Researcher: An arginine juts from a helix at this site on a putative flavin reductase from Actinomycetes, facing a 71-residue minibinder.

Target: MQMAPADLRSQPKSWELRQIYGCFPTGVAAVCAAGARGRPIGTAVTGFTPVSLDPPLVGINVLMTSTTWPRLKAAPRIGISVLSQDHDRAAVLLAAGASDWVTETPHVITAGGAVLIDGATAWLECAVDAQHRAGDHMIVLLRVLSCAGDPSHHPLVVHGNRFHRLREL

Starting binder: RLVSKESKAEINRILDEAHADGKMDADDLKYFKKTLAEPISKQNFAAFLIVNRSNGIFKPTKRMLKVLLRN

Folding the sequences together gives this model.
């Protein structure tokens, strides 16, 4: 019943990988910008990671087939919001490409055209630095131009394909 | 806040349509249906969708979002 490292299985199927990837806890990052007519556009990803302090880089994992990413890439500035435990509905709407988040979820547009979600735990205003194809995803490096955080806002956590609140030991 | 029997039936129909349209292979369909068959909250099934969306498997439809996010 208990699994151990000796139980490694070769050539895992996609559904097995998804289960295993779910064992790694993540946050949820909203990735948003003002579109061509100034209307907010965005998505949400679990594939967000800090990359470098100098130069200041973060990374996001975007599907090669994303119809939202080409629109975000065209924006001069992209906003990253580390979503809070109260943003579970916004995360779902963003991830699904449902524009209902624009009316339901308080947000601001920066002078540079980045869109940032009110109440997030941290905010980053970014520009695209590089993109690297990695199988079925693109790894996008974003240069951080400005940032802020609010430690009183607690994050939305994903683990085991479920939403959690963070709890200190 | 569990997904109701009626909502599960609607979601299963949406998943079957996605498979029939070639948007979801049989292994993924089985995985999603197995997850839905257990007691699960709307919130946690939505988290499951986000994770699988990030891995490129299935884009939730407006119909599915309506079922999961209403009320």
């Amino acid at each position: 019943m208990q699994m151990a490292p000796a139980d490694l299985r070769s050539q895992p199927k996609s559904w097995e990988l998804r289960q295993i990837y779910g064992c790694f806890p993540t946050g949820v990052a909203a990735v948003c910008a003002a579109g061509a007519r100034g209307r907010p556009i965005g998505t949400a990803v679990t594939g967000f990671t800090p990359v470098s302090l100098d130069p200041p880089l973060v990374g996001i994992n975007v599907l090669m087939t994303s119809t939202t990413w080409p629109r975000l890439k065209a924006a001069p500035r992209i906003g990253i919001s580390v979503l809070s435990q109260d943003h579970d509905r916004a995360a779902v709407l963003l991830a699904a490409g449902a524009s209902d988040w624009v009316t339901e979820t308080p947000h601001v547009i920066t002078a540079g055209g980045a869109v940032l979600i009110d109440g997030a735990t941290a905010w980053l205003e970014c520009a695209v630095d590089a993109q690297h194809r990695a199988g079925d995803h693109m790894i996008v490096l974003l240069r951080v131009l400005s940032c802020a955080g609010d430690p009183s806002h607690h994050p939305l956590v994903v683990h085991g394909n479920r939403f959690h609140r963070l709890r200190e030991l | 806040r569990l997904v109701s029997k009626e909502s599960k039936a609607e979601i299963n129909r949406i998943l079957d349509e996605a498979h029939a349209d070639g948007k979801m292979d049989a292994d993924d369909l089985k995985y999603f249906k197995k997850t839905l068959a257990e007691p699960i909250s709307k919130q946690n099934f939505a988290a499951f969708l986000i994770v699988n969306r990030s891995n490129g498997i299935f884009k939730p439809t407006k119909r599915m979002l309506k079922v999961l996010l209403r009320n």

Modeller: That is target Arg18, which forms a salt bridge with binder Asp28. Every structure and binding outcome here comes from computed models of the complex, not from measurement.

Researcher: What do A46S and V51Y do together in the binder's third helix?

Modeller: They are predicted to be neutral. Serine rests against target Val92 as alanine does. Tyrosine keeps valine's contact with target Asn161, reaches Arg18 and Thr46, and hydrogen-bonds to the backbone of Tyr21 and Gly22, without net benefit.

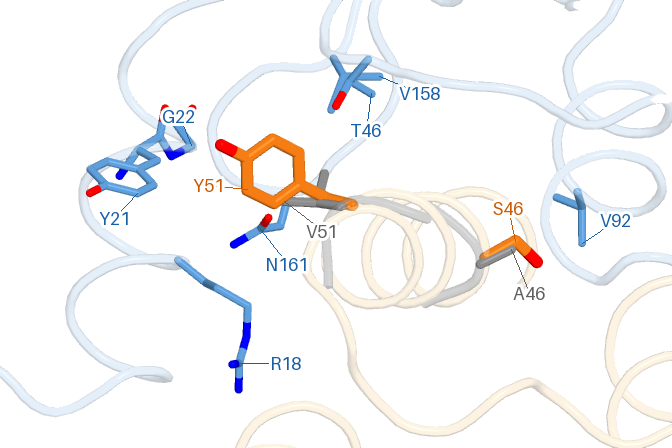
V51Y and A46S near target Tyr21, Gly22 and Val92, with old side chains gray, new ones orange and target residues blue. These views use one predicted model apiece and draw its polar contacts as dashes; some don't hold up in repeat predictions, and the text doesn't count them.

Researcher: And I50W, in the same helix?

Modeller: It scores level with the start. Tryptophan trades target Ala91 and Val92 for Val28, Ala44, Val45 and Thr46. The ring finds room, but neighboring binder residues lose contacts, which may offset the gain.

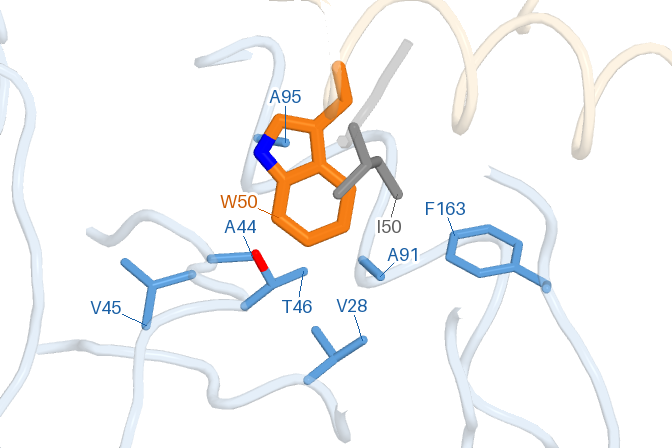
I50W among target Val28, Val45, Ala95 and Phe163.

Researcher: What about F48T with P60L?

Modeller: The calculation is indifferent, although the pose shifts. Threonine in helix 3 keeps the backbone-to-backbone hydrogen bond with target Asn161, which needs no aromatic ring. In helix 4, leucine loses proline's contact with target Ala96.

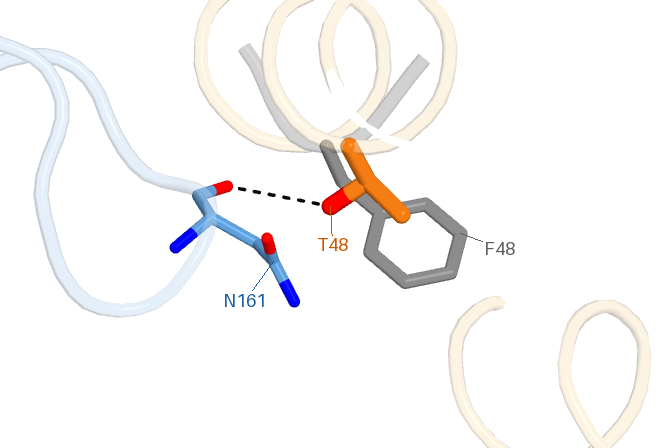
F48T beside target Asn161.

Researcher: How does V51Y fare alone?

Modeller: It is expected to make little difference. The tyrosine again bonds to the backbone of target Tyr21 and Gly22, beyond valine's reach. Burying polar groups costs their bonds to water, which may cancel the benefit.

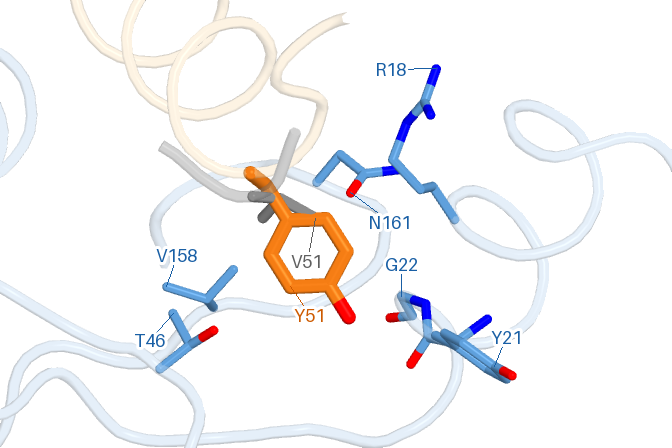
V51Y with target Tyr21, Gly22, Thr46 and Asn161.

Researcher: What happens with N44V in helix 3?

Modeller: It is predicted to be deleterious. Asparagine lies against target Arg162 and hydrogen-bonds to the backbone of Phe163. Valine's side chain cannot make that bond, but the variant has no reliable modelled placement, so this explanation is tentative.

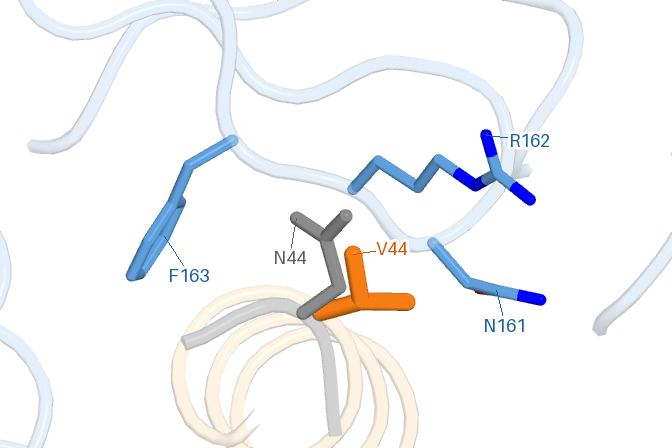
N44V near target Asn161, Arg162 and Phe163.

Researcher: And D27W with R53F?

Modeller: The pair scores about the same as the start. In helix 2, tryptophan leans on target Lys13 and Trp15, where aspartate only grazes Trp15. In the loop after helix 3, phenylalanine makes only glancing contact, like the arginine it replaces.

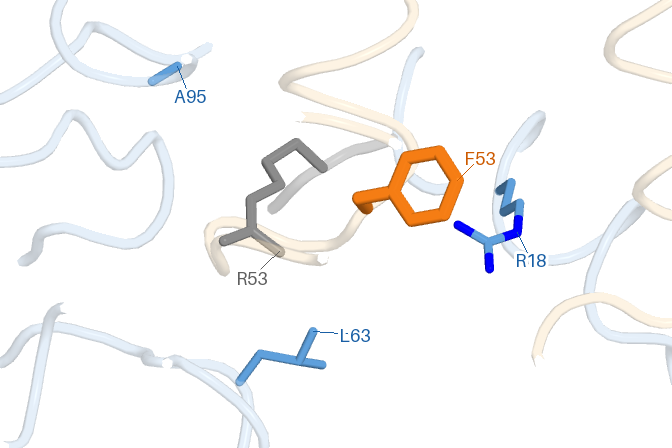
R53F near target Arg18, Leu63 and Ala95.

Researcher: What about N55S, in that loop?

Modeller: This variant is predicted to bind much more tightly and becomes the current lead. Asparagine sits against target Arg18, whereas serine hydrogen-bonds to the backbone of target Asp136 and, through its own backbone, to target Thr65. Binder Asp27 also gains a salt bridge with target Lys13, and binder Asp28 bonds to target Ser14 and the Trp15 backbone. The shorter side chain may let the binder settle better, despite some lost helix 3 contacts.

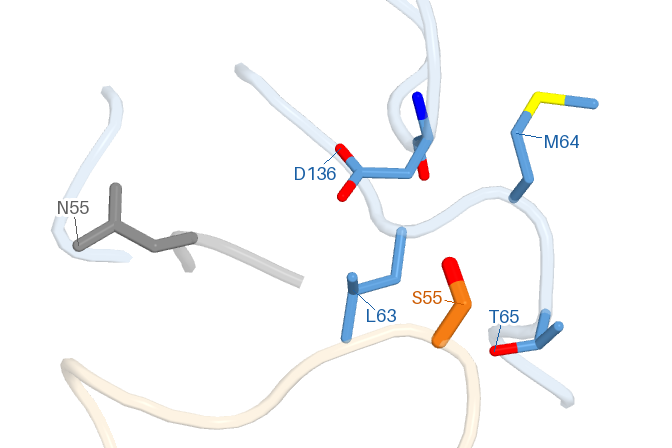
N55S near target Thr65 and Asp136, with the old binder laid onto the new pose.

Researcher: On that lead, what does A46L do?

Modeller: It is strongly disfavored by the calculation. Leucine still touches target Val92, but binder Asp28 loses its bonds to target Ser14 and Trp15. With serine apparently tolerated here, I infer that extra bulk changes how the binder sits.

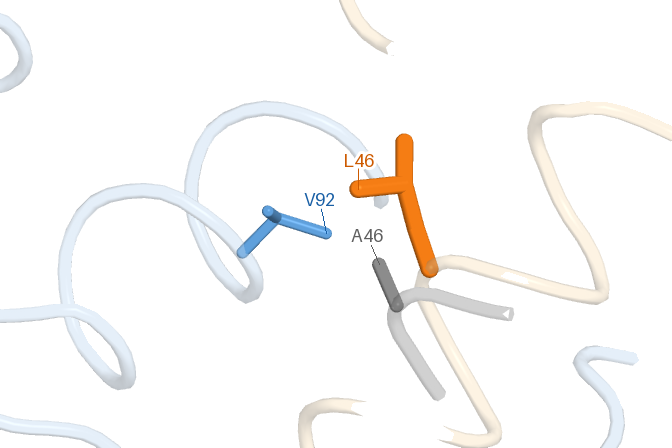
A46L against target Val92.

Researcher: And N44D with L69Y?

Modeller: Together they score below the current lead. Aspartate gains a salt bridge with target Arg162 but loses the bond to the Phe163 backbone. In helix 4, tyrosine keeps leucine's contact with target Leu93 but loses Val92. Either mutation could be responsible.

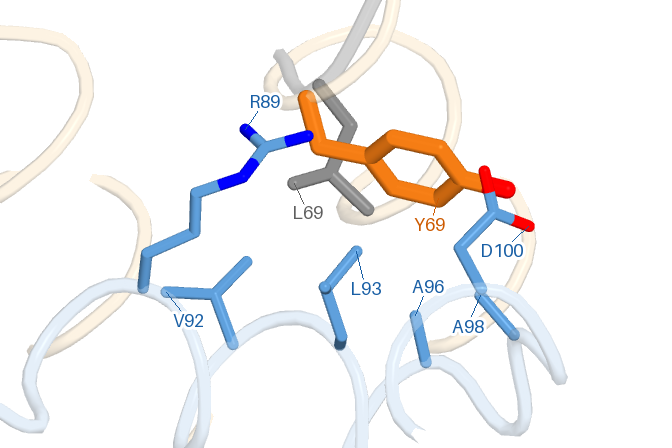
L69Y near target Arg89, Val92 and Leu93.

Researcher: How about R53M with P60A?

Modeller: The pair is expected to help, and joins N55S in the current lead. Methionine stays against target Leu63 but gives up arginine's bond to the backbone of target Ala44. Neither proline nor alanine at binder position 60 holds a steady contact. Meanwhile, binder Asn52 moves a hydrogen bond from target Asn161 to Arg18. An uncharged side chain may suit target Leu63 better, but neither mutation can be credited alone.

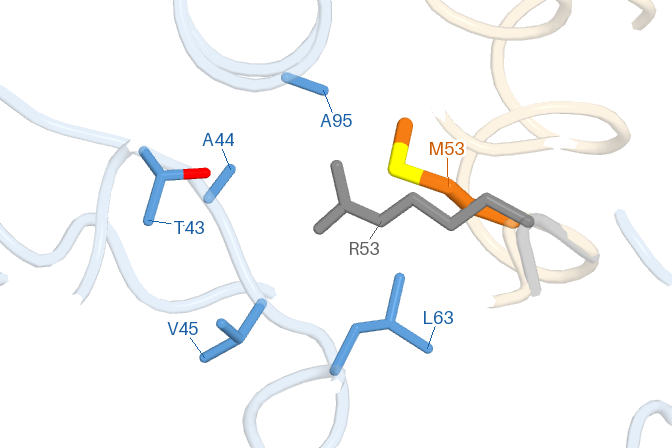
R53M near target Ala44, Leu63 and Ala95.

Researcher: What does Q43E do in helix 3?

Modeller: It is predicted to be neutral. Glutamine only brushes target Asp88 and Phe163 in this lead. Glutamate brings a like charge near that aspartate, perhaps tolerated because water screens it.

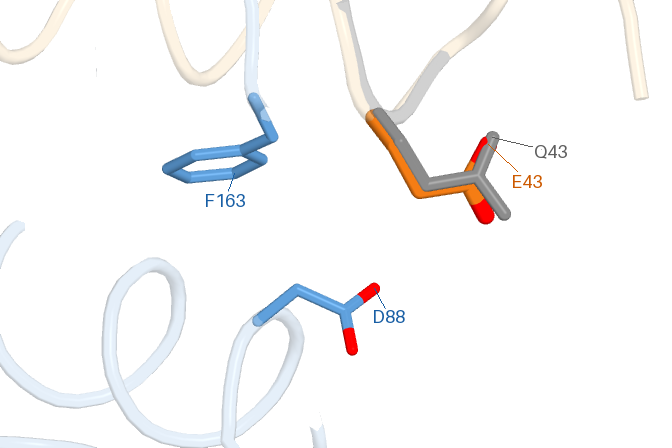
Q43E beside target Asp88 and Phe163.

Researcher: And N52E, at the end of that helix?

Modeller: The variant is predicted to bind more weakly. Glutamate forms a salt bridge with target Arg18, replacing asparagine's side-chain and backbone hydrogen bonds to it. Binder Tyr31, Met53 and Ser55 also lose contacts. Hydrogen-bond geometry seems to matter more here than opposite charge.

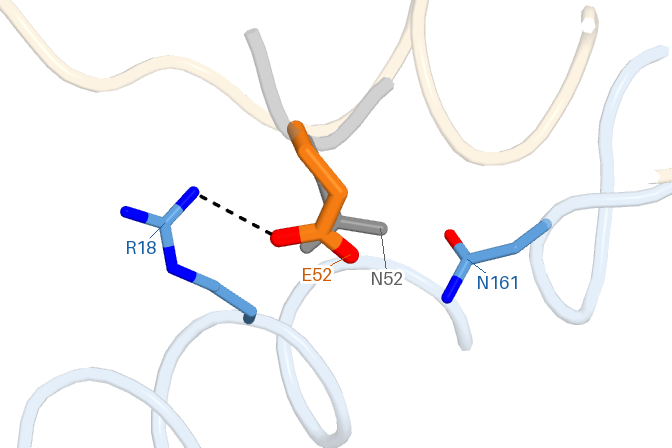
N52E with target Arg18 and Asn161.

Researcher: What about L65S in helix 4?

Modeller: It scores far below the current lead. Leucine covers target Ala95 and Ala96, while serine scarcely reaches Val92 and Ala96. Binder Asp28 also loses its bonds to target Ser14 and Trp15, suggesting that this hydrophobic contact helps position the whole binder.

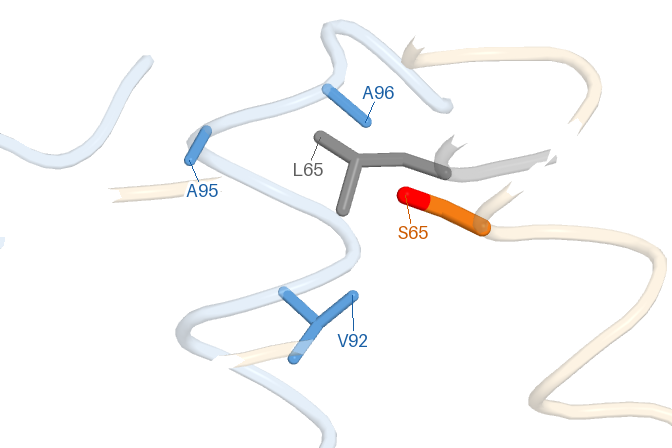
L65S facing target Val92, Ala95 and Ala96.

Researcher: And K66R next door?

Modeller: No real change is expected. Lysine rests on target Ala96, while arginine hydrogen-bonds to the backbone of Ala96 and Gly97. Competition from water may make those bonds worth little.

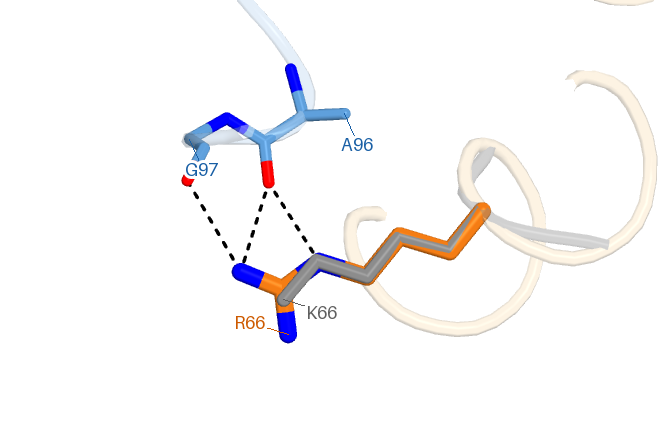
K66R by target Ala96 and Gly97.

Researcher: What does F58E do at the start of helix 4?

Modeller: It is favored by the calculation and is added to the current lead. Phenylalanine touches target Leu63 and Ser66. Glutamate keeps the Leu63 contact and hydrogen-bonds to target Thr65, so its carbon stem and polar tip may better match this mixed surface.

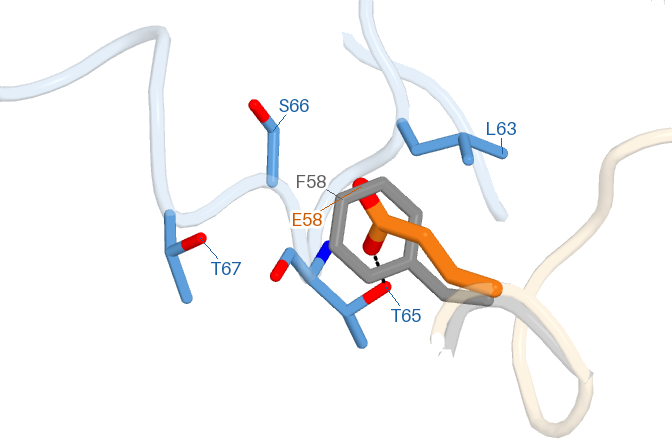
F58E near target Leu63, Thr65 and Ser66.

Researcher: And S54R, back in the loop?

Modeller: That mutation is expected to hurt. Serine hydrogen-bonds to target Arg18. Arginine instead forms a salt bridge with target Asp136 and touches His137, but puts positive charge near Arg18. Repulsion and the lost bond probably outweigh the gains.

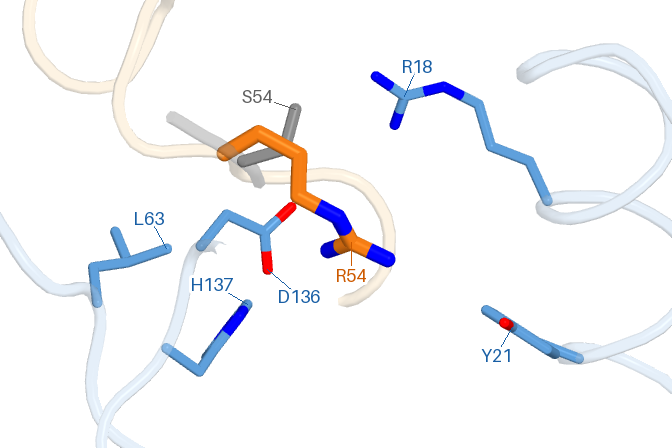
S54R among target Arg18, Asp136 and His137.

Researcher: What about F32L with N52L?

Modeller: The combination is predicted to be strongly deleterious. In helix 2, leucine loses phenylalanine's contact with target Arg18. Binder Leu52 still touches that arginine but lacks asparagine's hydrogen bonds. Both mutations disturb the arginine's surroundings, and their shares cannot be separated.

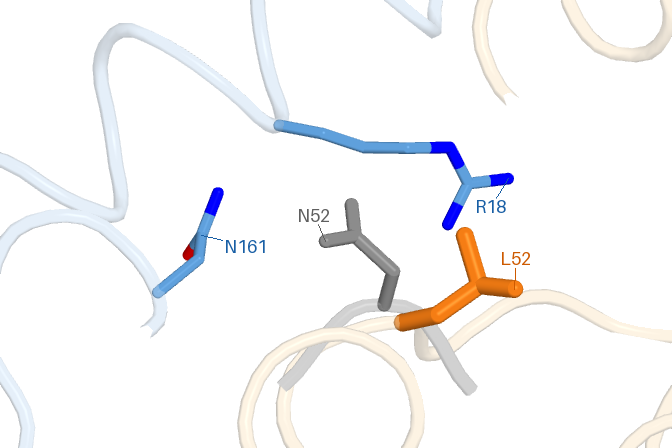
N52L beside target Arg18 and Asn161.

Researcher: And I50F?

Modeller: It scores on a par with the current lead. Like tryptophan, phenylalanine leaves target Val92 and reaches Val28, Ala44, Val45 and Thr46. Binder Asn44 loses its bond to the backbone of target Phe163, among other losses that may balance the added contact.

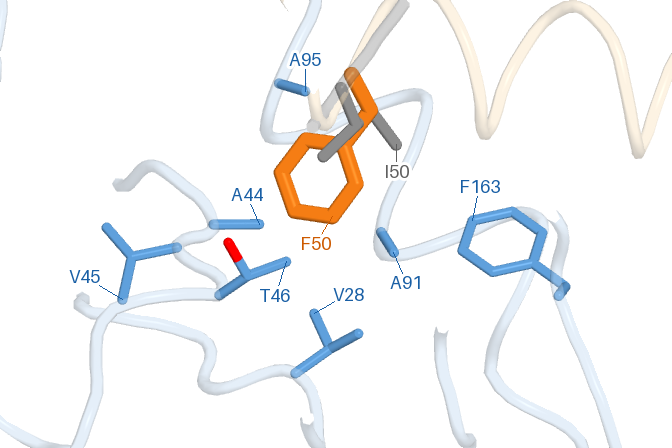
I50F among target Val28, Val45, Ala95 and Phe163.

Researcher: Which design comes out best overall?

Modeller: The one carrying R53M, N55S, F58E and P60A. It scores far above the start, and its interface is predicted with confidence.

Final binder: RLVSKESKAEINRILDEAHADGKMDADDLKYFKKTLAEPISKQNFAAFLIVNMSSGIEKATKRMLKVLLRN

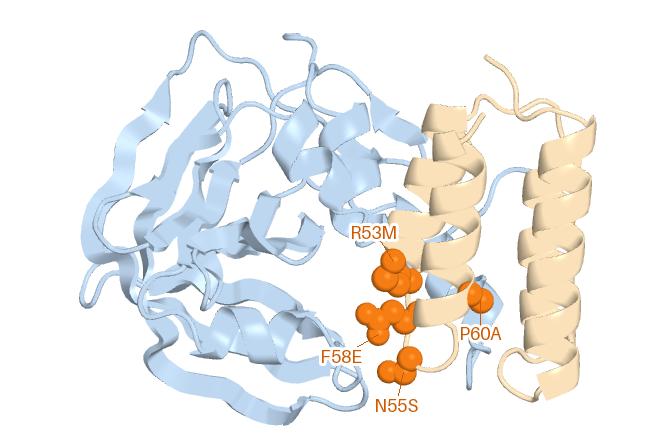
The whole final complex, with the target pale blue, the binder pale orange and side chains that differ from the start as orange spheres.

Researcher: So what does this target want from a binder?

Modeller: The predictions favor surrounding target Arg18 with an acid at binder position 28, aromatic rings at 31 and 32, and neutral hydrogen-bonding groups such as Asn52 and Ser54. They also favor binder Asn44 bonding to the backbone of target Phe163. Against the target helix spanning Val92 to Ala96, they prefer a small side chain at binder position 46 and a hydrophobic one such as leucine at 65.

The computed gains lie in the binder's loop and the start of helix 4: a small polar Ser55, Glu58 reaching target Thr65, and Met53 together with Ala60. Larger rings at binder positions 50 and 51 add contacts without predicted benefit. The calculations argue against bulk at binder position 46, a small polar residue at 65, positive charge at 54, and trading the hydrogen bonds of Asn52, and possibly Asn44, for salt bridges.